Engineer: The target is a response regulator from Chloroflexota, possibly just one domain of it, and the binder is a 73-residue minibinder.

Target sequence: MNQRLQILSIEDDPEMSGLIQLIFERLGHRVIGAKRGEFGLEFIKSLQPDILLLDIMLPDINGWEIYRQMKEDEDLADIPVIIVSARSQARDAAAGLKVVGNDQYVEKPFDVQKLVGAVDRVLEAVA

Starting binder: NNKTPKELVIDKLKEKFSKGAIYELVEILIDNENGRRFAIERVFKGLGFSEEKIDELVDTLGEVLKEIKKAMQ

Folding the sequences together gives this model.
């Protein structure tokens, strides 16, 4: 597979984590699932994934803080991120919590097409 | 057989990861067969391991990881 992606998913819900793995492994991608936000940044730095799927509603820390720290670190800022969250995007945006660049926000619940479409968009060059 | 002691692997991981992160990393490596080689390559390259040493580790680390996970239960 010429376009096998290495995906890191930070998601504490085992059913959602399993769904994410099923979706992307079926498409030929490799998924690494991390369950805690506290250790997620250590894994992002070490793994340098092609894409990060980040649940901002983690039990231990604010996922938007992980996102902010990534985008402030020049070694991590270029890693494409898809925020996956039960919070509405409009509510977060009203609080000033927005993705930057080509990063995507996917609300839960989502269907497979929505998540896969977000991956396609996050990888597109700005046209 | 443990050709490379699991203590050596844990000691190297402690140079970069907290104890809790090491335990989660071990479970991740065991449970994510499709992503395991990628994770090992990235983590151990960051610790200064050559690609040849990483290849050896991929073959033997699975046994060590299973032993560590069993001990954690």
């Amino acid at each position: 597979m010429n376009q096998r992606l290495q995906i890191l998913s930070i998601e504490d819900d085992p059913e959602m984590s399993g769904l994410i793995q099923l979706i992307f492994e079926r498409l030929g991608h490799r998924v690494i699932g991390a369950k805690r936000g506290e250790f997620g940044l250590e894994f992002i730095k070490s793994l340098q994934p092609d894409i990060l799927l980040l649940d901002i509603m983690l039990p231990d820390i604010n996922g938007w803080e992980i996102y902010r720290q990534m985008k402030e670190d020049e070694d991590l800022a270029d890693i494409p991120v898809i925020i996956v969250s039960a919070r509405s995007q409009a509510r977060d945006a009203a609080a000033g919590l927005k993705v930057v660049g080509n990063d995507q926000y996917v609300e839960k619940p989502f269907d497979v097409q929505k998540l896969v479409g977000a991956v396609d968009r996050v990888l597109e060059a700005v046209a | 057989n443990n050709k490379t002691p699991k203590e050596l692997v844990i000691d190297k991981l402690k140079e970069k990861f907290s104890k809790g992160a090491i335990y989660e990393l071990v479970e991740i490596l065991i449970d994510n067969e499709n992503g395991r080689r990628f994770a090992i390559e990235r983590v151990f390259k960051g610790l200064g391991f050559s690609e040849e040493k990483i290849d050896e580790l991929v073959d033997t680390l699975g046994e060590v990881l299973k032993e560590i996970k069993k001990a954690m239960q």

Where do they meet?

Analyst: The site spans the target strand around Arg30 and Ile32, the loop carrying Lys35 and Phe39, and the helix from Glu42 to Leu47. Binder Phe17 and helix 2 gather around target Phe43, while binder helix 3 reaches target Gln6, Ile32 and Leu47. All structures and binding effects here are computed, not measured.

Engineer: Relative to the starting binder, is the Leu25→Tyr/Gly35→Asp mutant tighter or looser?

Analyst: Looser, by prediction. Binder Leu25 in helix 2 rests on target Phe43, and binder Gly35 in helix 3 grazes target Arg30 and Ile32. Larger side chains may crowd either spot, but the mutant has no reliable pose to confirm that. The start remains the working design.

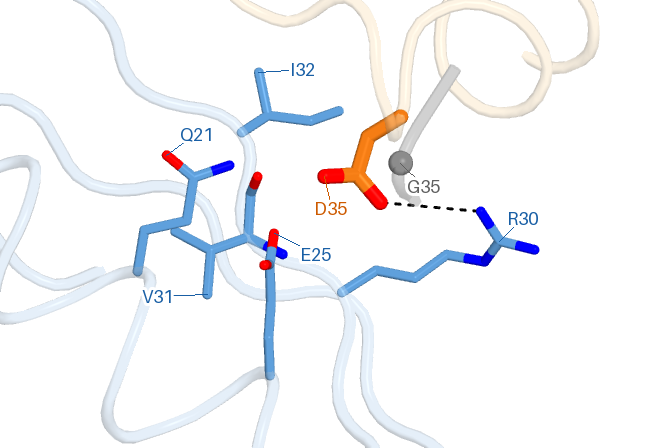
Gly35→Asp, with the old residue gray, the new side chain orange, and target residues including Arg30 and Ile32 blue. Dashes in these pictures mark polar contacts in a single prediction; the description keeps to bonds found in a majority of the models.

Engineer: Tell me whether Lys16→Glu/Gly35→Glu affects binding.

Analyst: It seems to: predicted binding weakens. Binder Lys16 in helix 1 brushes target Glu42, so reversing its charge could bring repulsion. Glutamate also adds bulk and charge where glycine lies near target Ile32. The new contacts are uncertain, and neither change is kept.

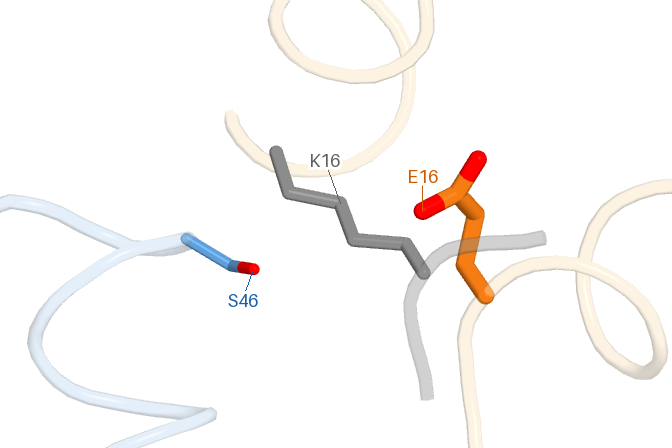
Lys16→Glu, overlaid on the earlier pose beside target Ser46.

Engineer: Would you tag Ile30→Leu/Gly62→Lys/Lys70→Glu/Met72→Arg as better, worse or a tie?

Analyst: Better, by a large predicted margin, and it becomes the working design. Binder position 30 is in a loop and the others are in helix 4; none touches the target steadily before or after. Elsewhere, binder Lys16 gains packing and a backbone hydrogen bond with target Ser46, and binder Leu29 replaces Asn32 against target Ile32. The effect may be indirect, and the contacts don't reveal which change is responsible.

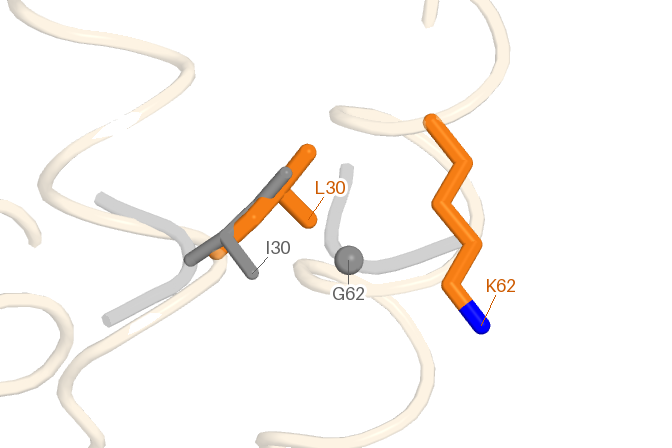
Ile30→Leu and Gly62→Lys, with no target residue near enough to draw.

Engineer: Judge Phe17→Ile/Ser18→Gly/Leu25→Ile/Phe38→Leu: does binding drop, climb or hold?

Analyst: It is predicted to drop sharply. In the binder's loop, Phe17 lies against target Glu42, Phe43 and Ser46, and Ser18 hydrogen-bonds to that glutamate. Binder Leu25 meets target Phe43, while binder Phe38 in helix 3 covers a patch including target Ile7, Ile32, Leu47 and Pro49. Losing both rings and the hydroxyl plausibly loosens both areas, and no dependable pose remains.

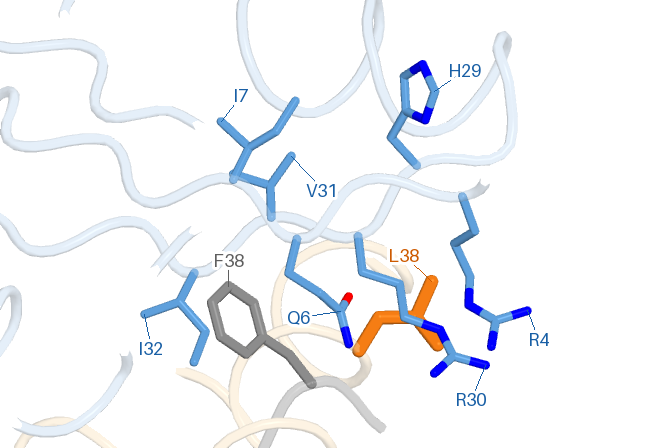
Phe38→Leu, overlaid on the earlier pose near target Gln6, Ile7 and Ile32.

Engineer: What is the impact of Phe38→Asn/Glu51→Asn on binding strength?

Analyst: Computed strength decreases greatly. Asparagine is small and polar, probably a poor substitute for a ring on that largely nonpolar patch. Binder Glu51 in helix 4 also gives up the charge behind its salt bridge to target Arg30. The mutant cannot be placed with confidence.

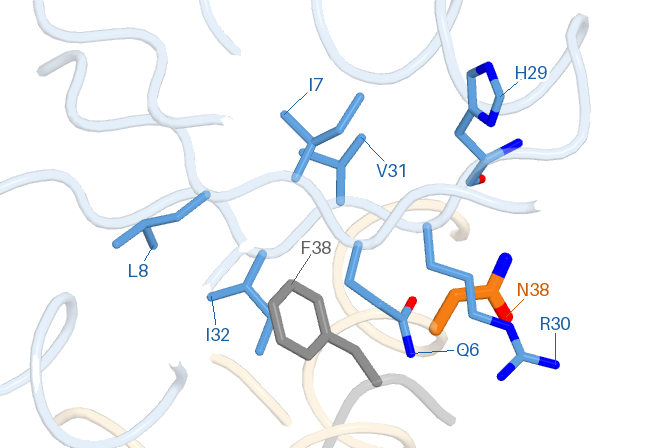
Phe38→Asn, overlaid on the earlier pose near target Ile7, Arg30 and Ile32.

Engineer: Is Ala21→Leu/Phe38→Trp/Arg42→His/Glu51→Val tighter or looser than the working design?

Analyst: Far looser in the prediction, with no settled pose. Binder Arg42 in helix 3 hydrogen-bonds to the backbone of target Leu47 and Gln48 and pairs with target Asp50; histidine probably lacks the reach and charge. Valine cannot pair with target Arg30. Leucine and tryptophan may overfill the spaces beside target Phe39 and Ile32, respectively.

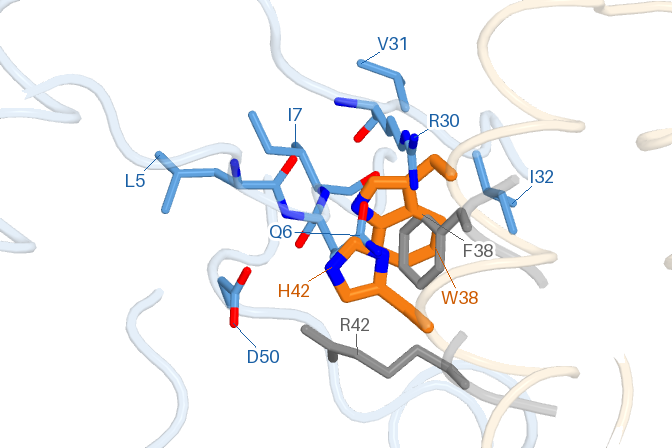
Phe38→Trp and Arg42→His, overlaid on the earlier pose near target Gln6, Ile32 and Asp50.

Engineer: Does Leu25→Ile/Leu29→Met/Phe38→Gln/Glu51→Gln affect binding?

Analyst: It seems to: modelled binding weakens greatly. The two helix 2 leucines touch target Phe43 and Ile32, and their replacements stay nonpolar but differ in shape. The glutamines remove the binder's Phe38 ring and its salt bridge to target Arg30. Those look like the harsher changes, though the new contacts are unresolved.

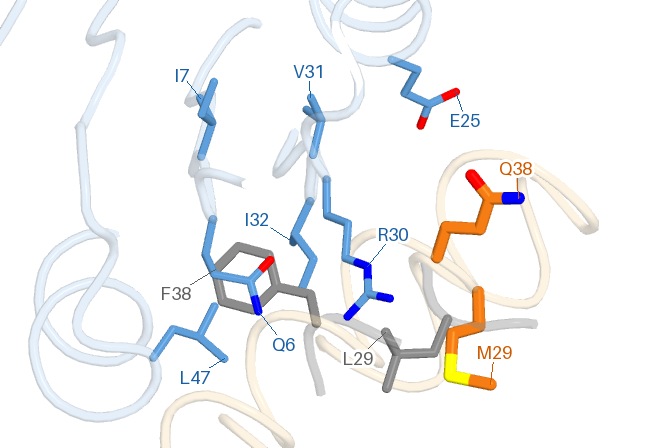
Phe38→Gln and Leu29→Met, overlaid on the earlier pose near target Ile32 and Leu47.

Engineer: Tag Ser18→Ala/Ile28→Leu: better, worse or tie?

Analyst: Much worse, as predicted binding goes. Alanine lacks the hydroxyl that binder Ser18 offers target Glu42. Binder Ile28 in helix 2 leans on target Phe43, and leucine's different branching may fit poorly. With no trustworthy pose, either could be the cause.

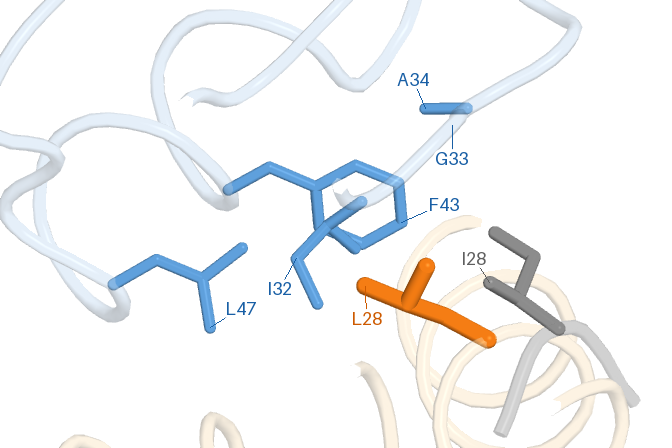
Ile28→Leu beside target Ile32, Gly33, Ala34 and Phe43.

Engineer: With Glu41→Leu/Asp55→Lys, does binding drop, climb or hold?

Analyst: Predicted binding drops steeply, and the placement becomes uncertain. Binder Glu41 in helix 3 hydrogen-bonds to target Gln6, which a leucine side chain cannot do. Binder Asp55 in helix 4 has no lasting target contact, so the contacts don't explain any part its charge reversal plays.

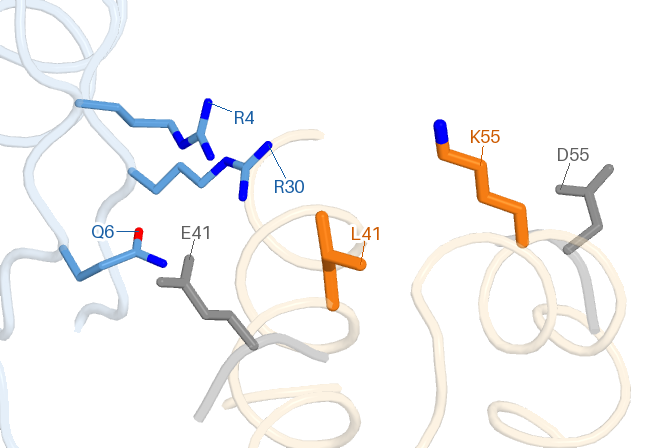
Glu41→Leu and Asp55→Lys, overlaid on the earlier pose with target Arg4, Gln6 and Arg30.

Engineer: Identify the impact of Phe17→Thr/Ala21→Asn.

Analyst: Expected binding strength decreases greatly. Binder Phe17 and Ala21 present nonpolar surfaces to target Phe43 and Phe39, respectively. Threonine shrinks the first, and asparagine puts an amide at the second. That probably suits the aromatic patch badly, although no firm pose emerges.

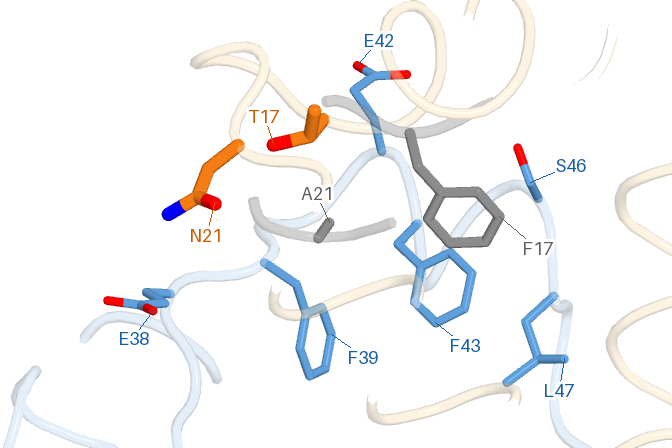
Phe17→Thr and Ala21→Asn beside target Phe39, Glu42 and Phe43.

Engineer: Is Glu24→Thr/Arg37→His a tighter or a looser binder?

Analyst: Much looser, computationally, with its contacts undefined. Binder Glu24 in helix 2 hydrogen-bonds to the backbone of target Lys35 and lies against target Arg36 and Phe43; threonine may be too short for that. Binder Arg37 in helix 3 rests on target Arg30 despite their like charges. Any relief that histidine brings fails to rescue the pair.

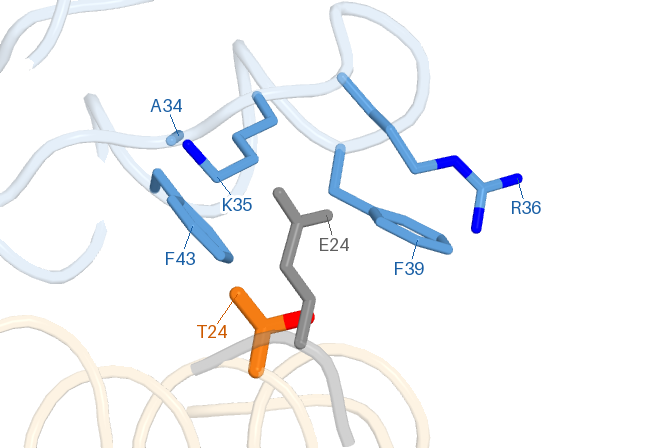
Glu24→Thr, overlaid on the earlier pose near target Lys35, Arg36 and Phe43.

Engineer: Tell me whether Tyr23→Asp/Ile28→Ser affects binding.

Analyst: It seems to: predicted binding improves, and both changes enter the working design. Binder position 28 trades packing against target Phe43 for a hydrogen bond to the backbone of target Gly33. A small hydroxyl plausibly suits that strand, but binder Asp23 may also contribute, even though neither it nor the tyrosine steadily touches the target.

Elsewhere, binder Asn32 gains a hydrogen bond to the backbone of target Val31, and binder Phe17 exchanges target Glu42 for Leu47. Binder Glu41 leaves target Gln6 and takes over from binder Glu51 in pairing with target Arg30.

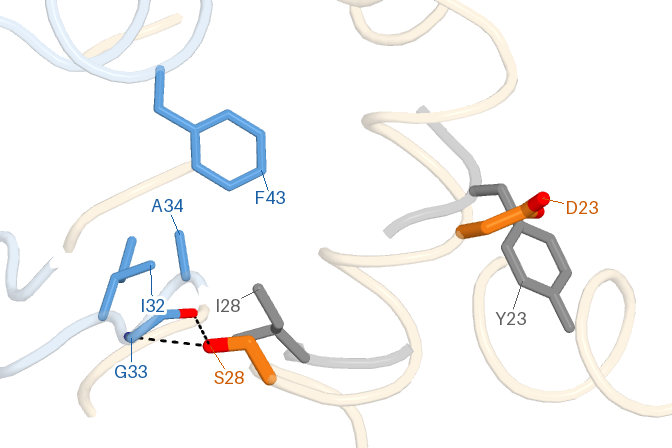
Ile28→Ser and Tyr23→Asp with target Ile32, Gly33, Ala34 and Phe43.

Engineer: Is Arg37→Ile/Glu41→Asp better, worse or a tie?

Analyst: Far worse in the prediction. Both original residues engage target Arg30, binder Arg37 by packing and binder Glu41 by a salt bridge. Aspartate keeps the charge but may fall short, while isoleucine removes a like charge but reshapes the packing. No reliable pose separates those effects.

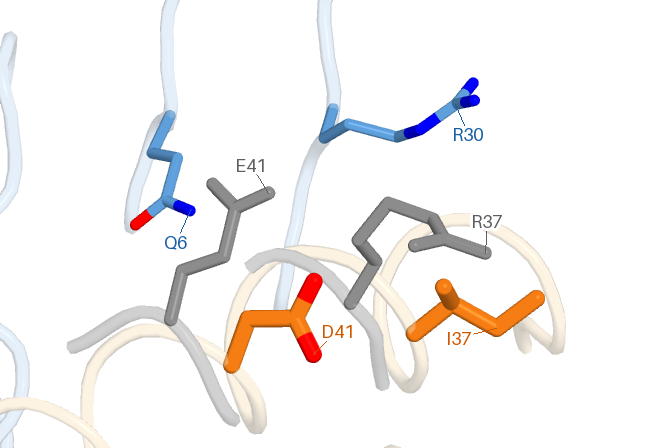
Arg37→Ile and Glu41→Asp beside target Gln6 and Arg30.

Engineer: Judge Lys16→Glu/Glu27→Ala/Ser28→Thr/Phe38→Lys: does binding drop, climb or hold?

Analyst: Computed binding drops heavily, leaving no clear pose. Alanine removes the salt bridge from binder Glu27 in helix 2 to target Lys35, and lysine brings charge to the nonpolar patch under binder Phe38. The other changes could disturb binder Lys16 against target Ser46 and binder Ser28 against target Gly33.

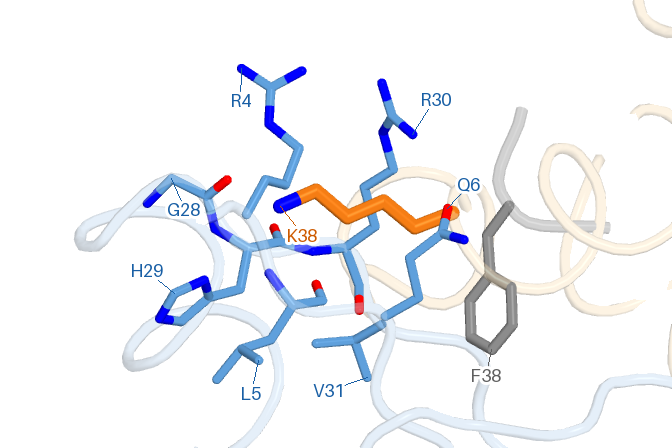
Phe38→Lys, overlaid on the earlier pose near target Gln6 and Arg30.

Engineer: What does Lys16→Tyr/Ser18→Glu/Ala21→Val/Glu41→Arg do to binding strength?

Analyst: It is predicted to decrease greatly. Binder Glu18 would face target Glu42, and binder Arg41 would face target Arg30, putting like charges where a hydrogen bond and a salt bridge sit. Valine may crowd target Phe39 and Phe43, and tyrosine may alter the contact with target Ser46. All this is inference, since the mutant's placement is uncertain.

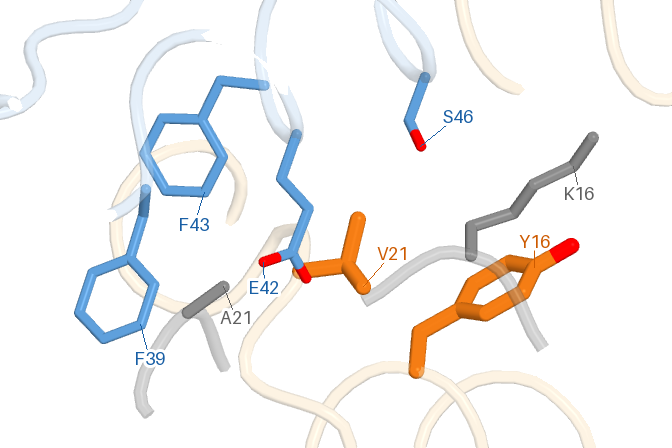
Ala21→Val and Lys16→Tyr, overlaid on the earlier pose near target Phe39, Phe43 and Ser46.

Engineer: Does Ala21→His/Glu24→Asp bind more tightly or more loosely?

Analyst: Far more loosely, by prediction, and without a dependable pose. Histidine puts a ring where a methyl group meets target Phe39 and Phe43. Binder Glu24 now hydrogen-bonds to the backbone of target Lys35 and Arg36, which the shorter aspartate may not reach.

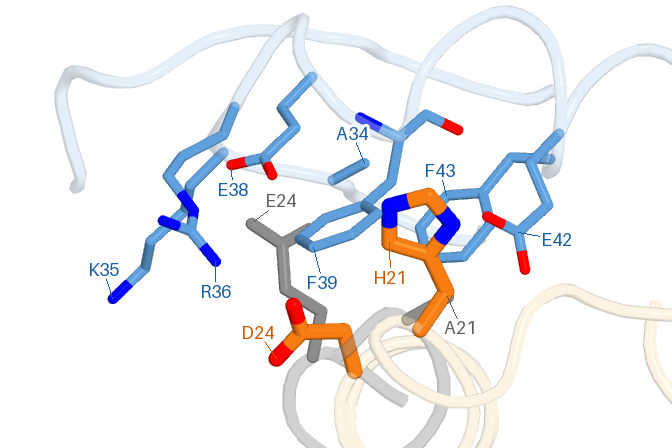
Ala21→His and Glu24→Asp, overlaid on the earlier pose near target Lys35, Arg36 and Phe39.

Engineer: Does Leu25→Met/Glu27→Val/Ser28→Leu/Arg37→Asp affect binding?

Analyst: It seems to: modelled binding weakens severely. Valine and leucine cannot supply the salt bridge to target Lys35 or the side-chain hydrogen bond to target Gly33, and methionine offers target Phe43 a different shape. Aspartate might attract target Arg30 where arginine only packs, but no credible pose shows it.

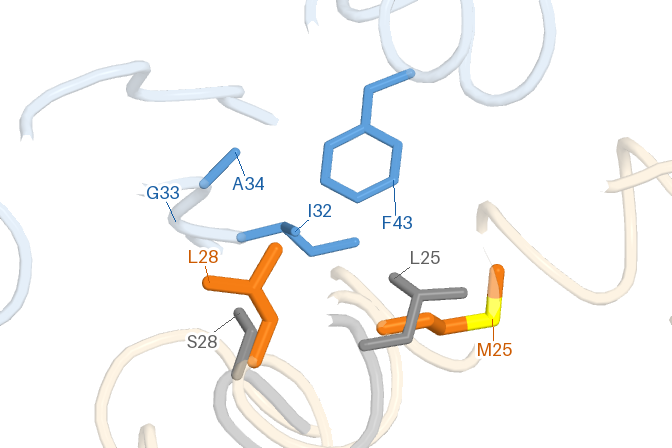
Ser28→Leu and Leu25→Met, overlaid on the earlier pose near target Gly33 and Phe43.

Engineer: Tag Phe38→His/Ala39→Met: better, worse or tie?

Analyst: Worse, by a wide predicted margin. Histidine keeps a ring but is smaller and more polar, perhaps too much so for target Ile32 and Leu47. Binder Ala39 in helix 3 only skims those residues, so methionine may lack room. The new contacts are unresolved, and the working design stands.

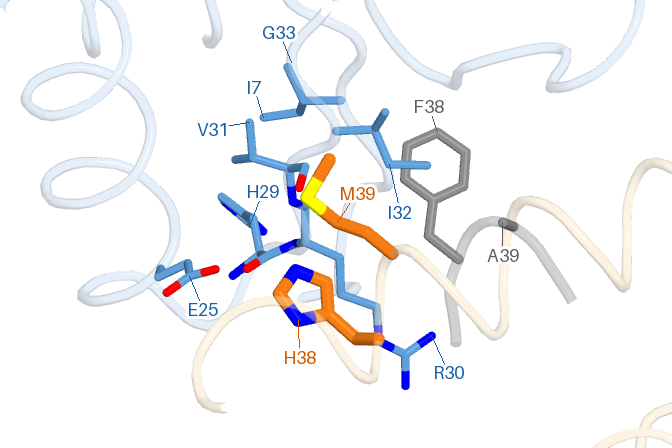
Phe38→His and Ala39→Met, overlaid on the earlier pose near target Ile7, Arg30 and Ile32.

Engineer: Which design is best overall?

Analyst: The one combining Ile30→Leu/Gly62→Lys/Lys70→Glu/Met72→Arg with Tyr23→Asp/Ile28→Ser. It is predicted to bind far better than the start, with a confidently modelled interface.

Final binder: NNKTPKELVIDKLKEKFSKGAIDELVESLLDNENGRRFAIERVFKGLGFSEEKIDELVDTLKEVLKEIKEARQ

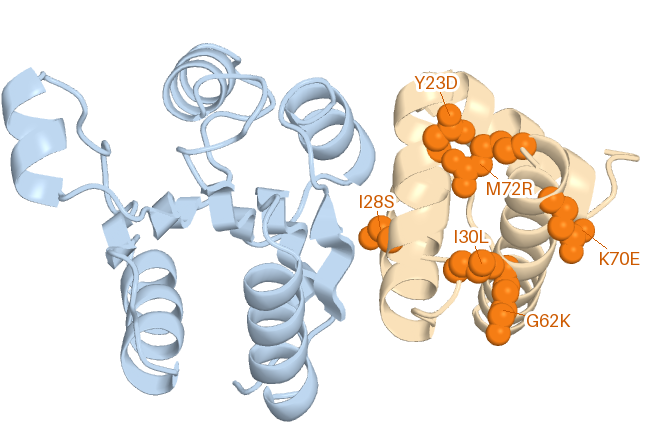
The final complex, with the target pale blue, the binder pale orange, and side chains that differ from the start as orange spheres.

Engineer: What does this target want from a binder?

Analyst: The predictions favor nonpolar cover on two patches. Around target Phe39 and Phe43, the binder uses aromatic Phe17, small Ala21 and aliphatic Leu25. Around target Ile32, it uses Leu29 and Phe38. Every mutant replacing that phenylalanine fares far worse, though always alongside other changes.

They also favor polar groups with suitable reach. Binder Glu24, Ser28, Asn32 and Arg42 hydrogen-bond to the target backbone, while binder Lys16 and Ser18 engage target Ser46 and Glu42. Binder Glu27, Glu41 and Arg42 pair with target Lys35, Arg30 and Asp50, respectively.

The predictions argue against enlarging binder Ala21 or Gly35, shortening those glutamates, or placing an acid opposite target Glu42. Positions away from the interface can matter too. Since no change appears alone, each of these preferences remains an inference.